Biochemist: What are the target and the starting design?

Structural biologist: The target is a Bacillaceae 2-oxo-4-hydroxy-4-carboxy-5-ureidoimidazoline decarboxylase: MYTLEEINKMDKEQFIARIGWVFEHTPWVASKAWDLFPAIHSLNQLHEVMVQVVKEASKDEQLNLIRAHPDLGGRIKMTDSSVKEQQGAGLDQLSEAEFESFLLLNKEYRQKFDFPFILAVKGHTKDTIYQEMERRMKHSIDEEFATALSQIFKISFIRLEGIVKDALEA

The starting design is a 68-residue minibinder: MFTKEEYKQAIRNTVERIRERNGGNKDIGLSEKQVDLLASLFYKFTKDYSEDEALEMIIQFLSLFLGN

Predicted structure:
Amino acid sequence: MYTLEEINKMDKEQFIARIGWVFEHTPWVASKAWDLFPAIHSLNQLHEVMVQVVKEASKDEQLNLIRAHPDLGGRIKMTDSSVKEQQGAGLDQLSEAEFESFLLLNKEYRQKFDFPFILAVKGHTKDTIYQEMERRMKHSIDEEFATALSQIFKISFIRLEGIVKDALEA
Amino acid sequence: MFTKEEYKQAIRNTVERIRERNGGNKDIGLSEKQVDLLASLFYKFTKDYSEDEALEMIIQFLSLFLGN
């Protein structure tokens, strides 16, 4: 967690490393955002500058951001994941048929749009996730491209809220 | 194509990465019984997937249902 004061004391390299990860594997967002302002006065201002950097980027840069968004750096290692968790309540109720439906729907989405389905999942349930996938399948490619970017902006804001200590004290 | 044991390992690695992105939130995780069930489902339904496609699907699924 960083205060706004601590963020304002970071140099460019520190800012990119500590803040820039809120946009998946695209450090150029934080790099360009750093160059655009002398001081950060609020969480919202910090996020808005980064969003504007993305909006002004080329379509190819935006597409690369969308495709980088799922962390694809898979490693096959044994880890201890037996910690008692209740977060999987939706997973405990997931039927085999629902799982198969997810795979089919995700495959259809990827075939149509040629980029991953991106959704800021905070506040969603299993059912609303499926509903969003089905609804967004009906978008044109241009509509879904804009929607995917919008979801990335929501995800980046949620991530930023999790690392900025005084976010609620505007 | 992954074996069932490779699916288990990929699921465990993905859960740990999601936990790390959520500040080490220990409410994010799966029991070994849940890992075994998910690995069985992936093993059954992604036989025709390449290893890259299978890993992408594991990441996509767990990110949507455990958090992103």

All structures and binding effects here are computed, with none measured in a laboratory. The binder's second and third helices lay L41, F42, F45, F61 and F65 against a hydrophobic target surface including L91, F99 and F102. Its first helix offers R17 and R21 to target D71 and E24. This is our first reference, the best design so far, on which replacements are made.

Biochemist: Does F42R/Q60R make the binder stick better?

Structural biologist: No, predicted binding is far worse. Binder F42 lay against target F99, and Q60 hydrogen-bonded to the target's F117 backbone; now no reliable pose emerges. Either arginine could be responsible, one displacing a hydrophobic contact, the other bringing positive charge near target R110.

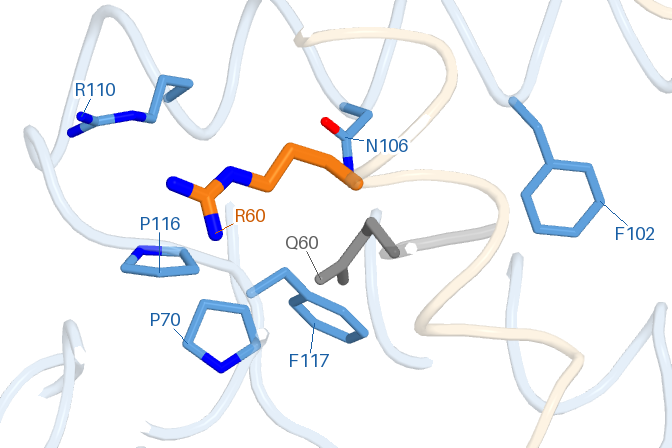
Q60R near target N106, R110 and F117, with the old side chain gray, the new one orange and target residues blue. The close-ups each come from a single predicted structure, whose polar contacts are dashed; the text counts only contacts that most of the models share.

Biochemist: Would Q34E/Q60E make the binder better?

Structural biologist: Probably, yes; it ranks higher and becomes the reference. The pose shifts. On the second helix, Q34 hydrogen-bonded to target D92, whereas E34 bonds to the backbone from A89 to D92, despite D92's like charge. On the third, E60 trades the target's F117 backbone for a hydrogen bond to N106 and a salt bridge with R110. Either carboxylate may account for the gain.

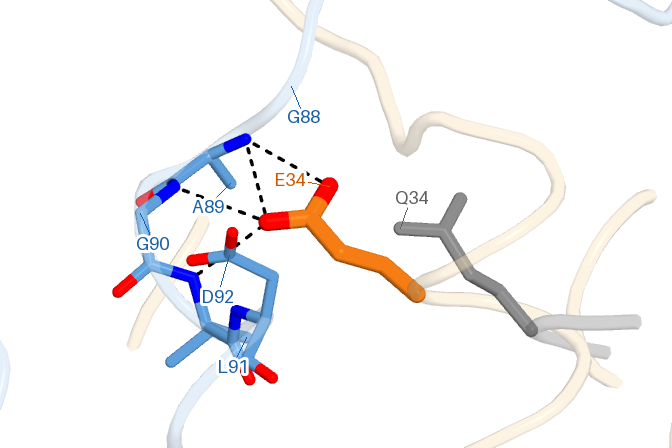
Q34E beside target residues G88 to D92.

Biochemist: Does binding survive L41V/F45I intact?

Structural biologist: No, it is predicted to weaken greatly. Both smaller side chains slide along the target: V41 leaves L94 for E100, and I45 leaves E96 and F99 for L103. Shrinking both may loosen the second helix's fit, but their effects cannot be separated.

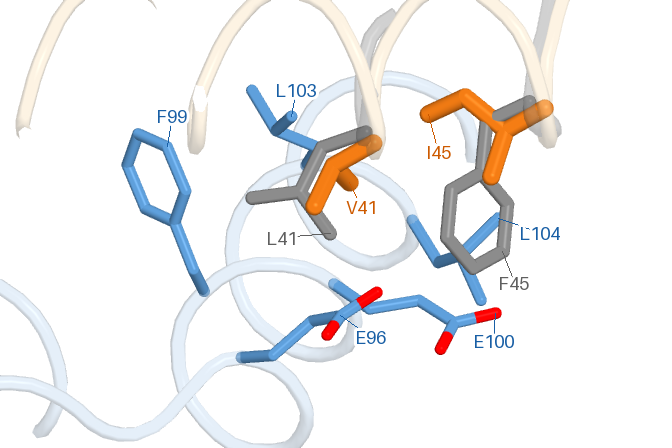
L41V/F45I near target E96, F99, E100 and L103, with the old binder overlaid on the new pose.

Biochemist: Does R12K retain, exceed or fall short of the reference's binding?

Structural biologist: It retains it, in the prediction. On the first helix, R12 only grazed target K84, while K12 rests against S81 and V83. The charge is conserved, and the new contacts bring no evident gain, so R12 stays.

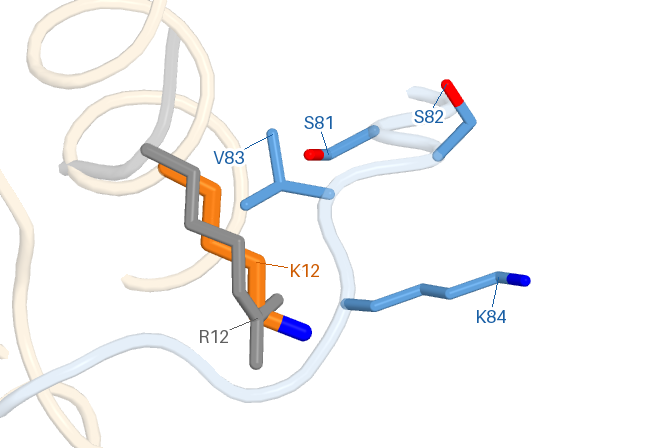
R12K near target S81, V83 and K84.

Biochemist: After E34L/L41P, does the binder bind more or less avidly?

Structural biologist: Far less avidly, the prediction suggests. Leucine cannot reproduce E34's hydrogen bonds to the target backbone and finds no stable contact. P41 touches target F99 and L103 in a shifted pose, but loses L94 and E96, and proline probably distorts the second helix. Either could be costly.

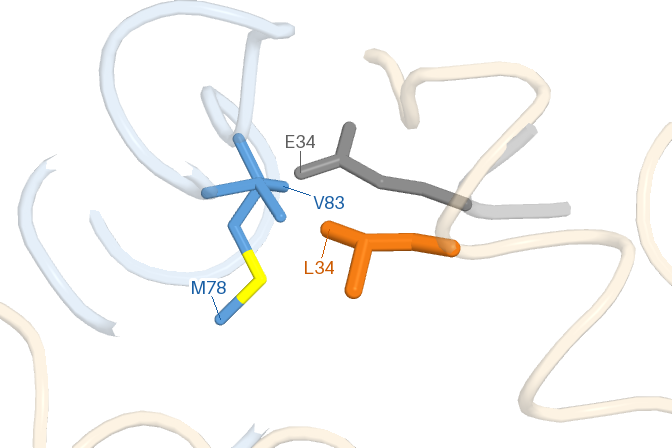
E34L with target M78 and V83, the old binder overlaid on the new pose.

Biochemist: Does L38W/E60W tighten binding?

Structural biologist: No, computed binding is much worse. L38 skimmed the target, whereas W38 presses on its L91 and F99. W60 reaches target M133 and the F117 backbone but forfeits the R110 salt bridge. The pose shifts, and binder F2 and A10 lose target M78. Added bulk or lost charge may outweigh the new packing.

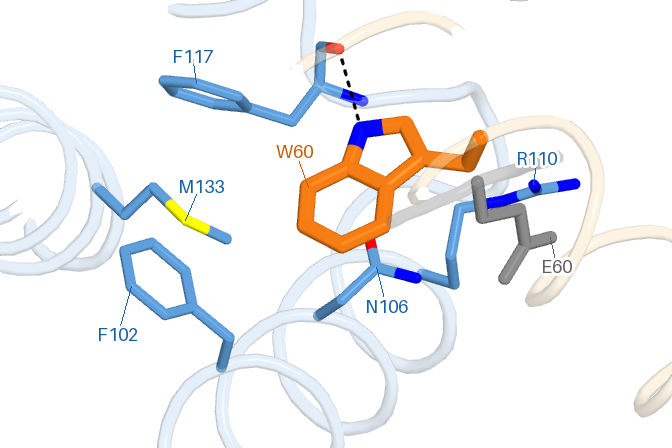
E60W among target N106, R110, F117 and M133.

Biochemist: Would R19N/G29L improve the binder?

Structural biologist: Probably not; it looks worse. N19 loses the arginine's faint contact with target Q86. G29, in a binder loop, brushed target Q86 to A89; L29 meets K84 and bonds backbone to backbone with A89. Binder E34 loses its bond to the target's D92 backbone, so glycine's flexibility may matter, though neither replacement is tested alone.

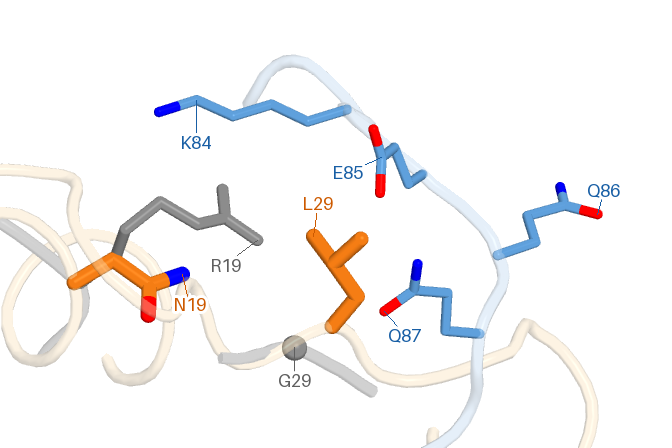
R19N/G29L near target K84 to Q87, with the old binder overlaid on the new pose.

Biochemist: Is binding intact after I28M/E32Y?

Structural biologist: Yes, predicted binding holds, and the reference stays. Loop residue 28 grazes target Q86 either way. E32 hardly met the target, while Y32 lies along V83 to E85 with hydrogen bonds to their backbone. Losses elsewhere, including binder D52's salt bridge with target R75, may offset that.

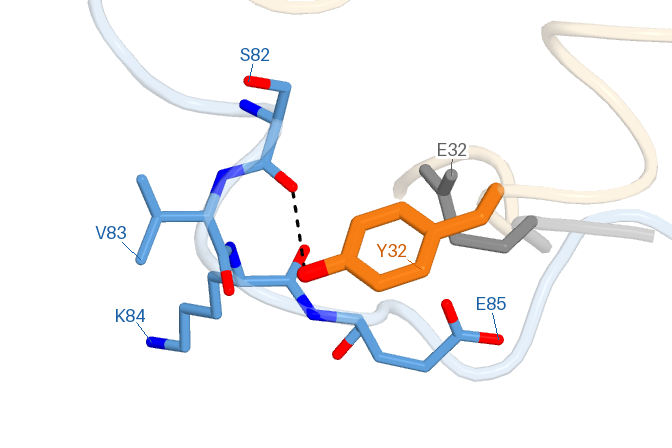
E32Y beside target V83, K84 and E85.

Biochemist: How does F45V measure up to the reference?

Structural biologist: It exceeds it in predicted binding and becomes the reference. F45 covered target E96, F99 and E100; V45 keeps only F99, while binder K33 gains target D92. Perhaps the ring was awkward between acidic residues. Since the earlier isoleucine came with L41V, that result need not mean position 45 requires bulk.

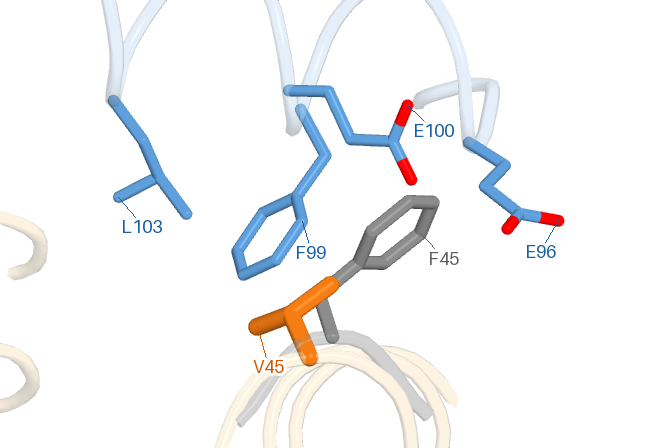
F45V near target E96, F99 and E100.

Biochemist: With I18G, is binding more or less avid?

Structural biologist: Much less avid, by prediction. I18, on the first helix, packed against target L72, which glycine scarcely reaches. The pose shifts, and binder F2 and A10 lose target M78. Glycine removes a hydrophobic contact and probably destabilizes the helix.

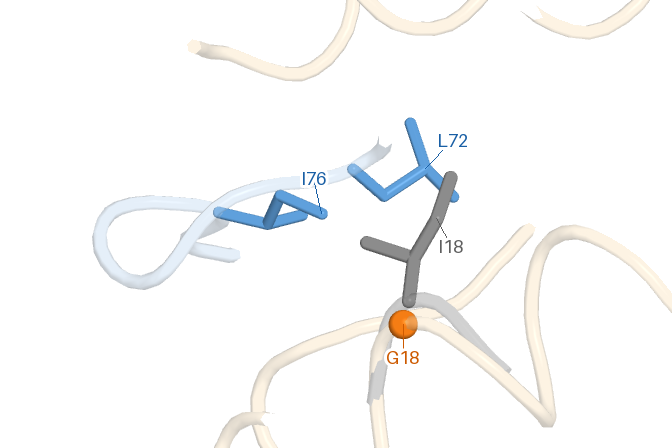
I18G near target L72 and I76, with the old binder overlaid on the new pose.

Biochemist: Does R21P make the binder stick better?

Structural biologist: No, modelled binding is far worse. R21 stretched along target E24, P70 and L72 and hydrogen-bonded to the P70 backbone. Proline keeps no lasting contact and may also disrupt the end of the first helix.

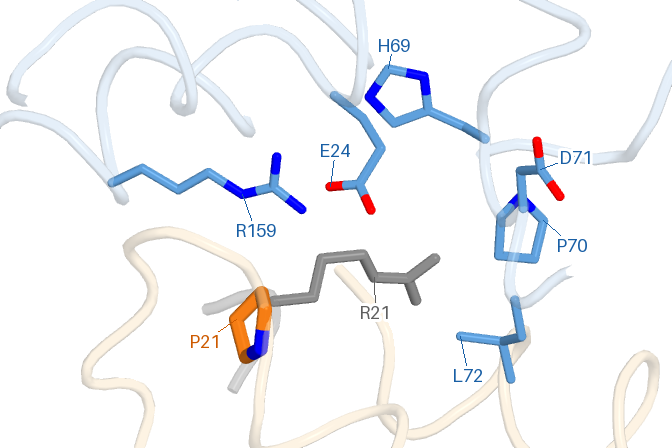
R21P near target E24, P70 and L72.

Biochemist: Would N13R/L55E be an improvement?

Structural biologist: Probably not; it looks much worse. R13 lies on target I76 and M78 but loses the asparagine's hydrogen bonds to the K77 and T79 backbone. On the third helix, L55 rested against target R75; E55 makes no stable contact, despite the complementary charge. Either loss may loosen the hold on this target loop.

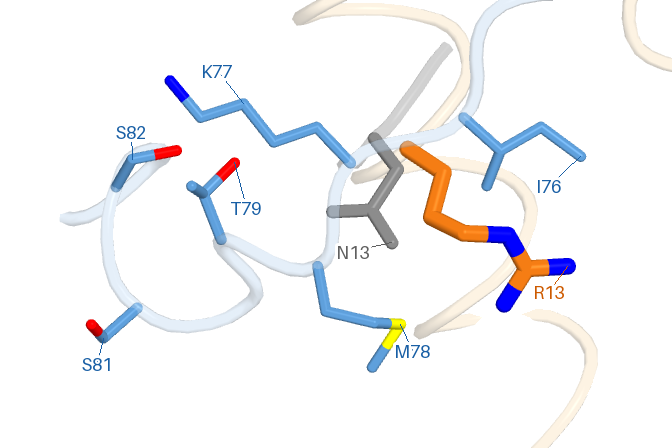
N13R beside target I76, K77, M78 and T79.

Biochemist: Does binding come through F61Y intact?

Structural biologist: Yes, it is predicted to be about the same. The ring stays on target F99, exchanging L94 for F102. The hydroxyl seems tolerated without benefit, so F61 stays.

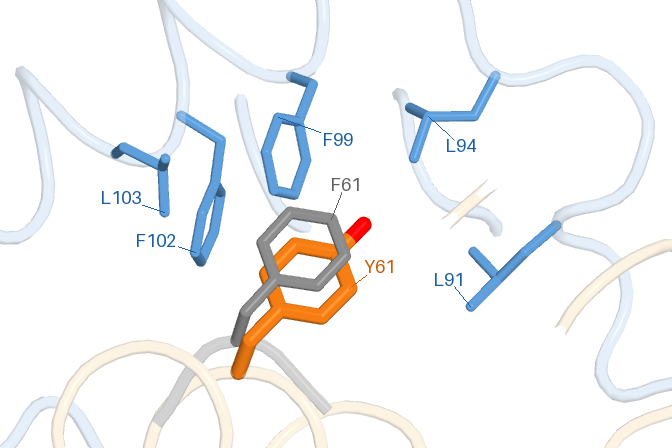
F61Y among target L94, F99 and F102.

Biochemist: Does D27E match, beat or trail the reference?

Structural biologist: It matches it computationally and is not kept. Either acid in this binder loop only brushes target Q87, so extra length probably has little to act on.

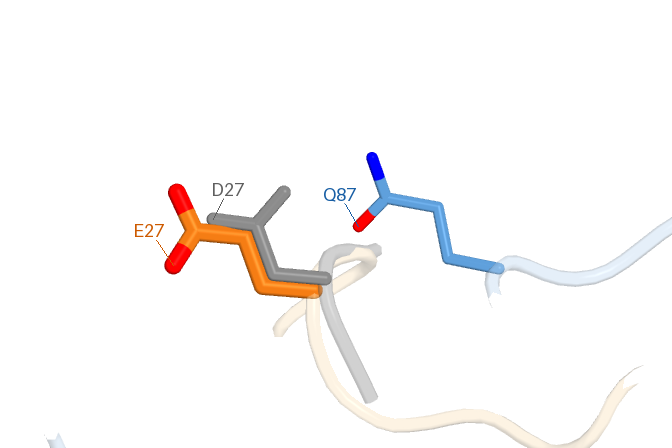
D27E near target Q87.

Biochemist: After T46V/L64I, is binding more or less avid?

Structural biologist: More avid, the prediction suggests, making this the reference. T46, just past the second helix, had no stable target contact; V46 lightly touches L103. On the third helix, I64 keeps the leucine's contact with target F117 and adds N106. A snugger fit is plausible, but neither replacement earns the credit alone.

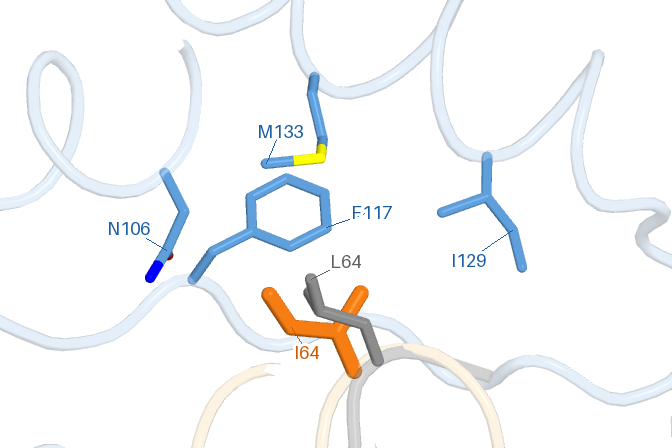
L64I near target N106 and F117.

Biochemist: Does E60D strengthen binding?

Structural biologist: No, predicted binding stays roughly level. The shorter acid loses packing against target R110 but keeps that salt bridge and the hydrogen bond to target N106. Charge seems to matter more than reach; E60 stays.

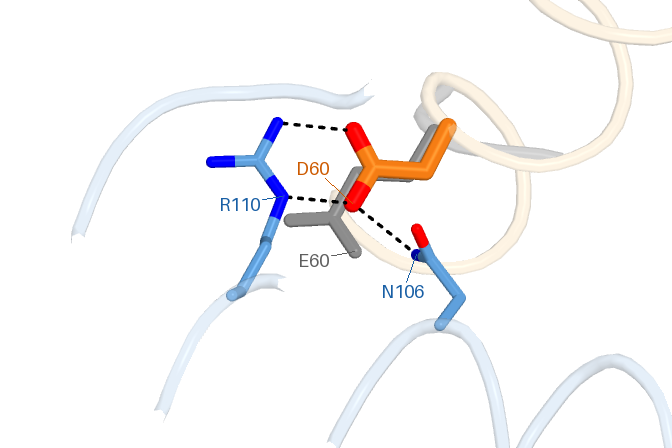
E60D beside target N106 and R110.

Biochemist: Which design is best overall?

Structural biologist: The one carrying Q34E/F45V/T46V/Q60E/L64I, with a confidently modelled interface and predicted binding far better than at the start: MFTKEEYKQAIRNTVERIRERNGGNKDIGLSEKEVDLLASLFYKVVKDYSEDEALEMIIEFLSIFLGN

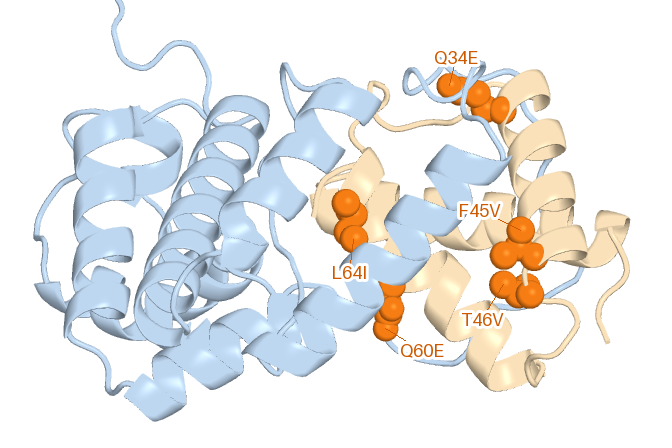
The final complex, with the target pale blue, the binder pale orange and side chains that differ from the start as orange spheres.

Biochemist: What does this target want from a binder?

Structural biologist: The predictions favor hydrophobic side chains on the target surface around L91, L94, F99, F102 and F117: binder L41, an aromatic at 61, I64 and F65, with valine preferred to phenylalanine at 45. They favor glutamate at 34 for the target's A89 to D92 backbone, and either acid at 60 for its N106 and R110, although those gains arrive together. The first helix holds the target loop from P70 to T79 through N13, R17, I18 and R21.

They disfavor glycine at 18 and proline at 21. With less certainty, because these come paired, they also disfavor arginine at 13, 42 or 60, tryptophan at 38 or 60, glutamate at 55, and giving up G29, E34 or L41.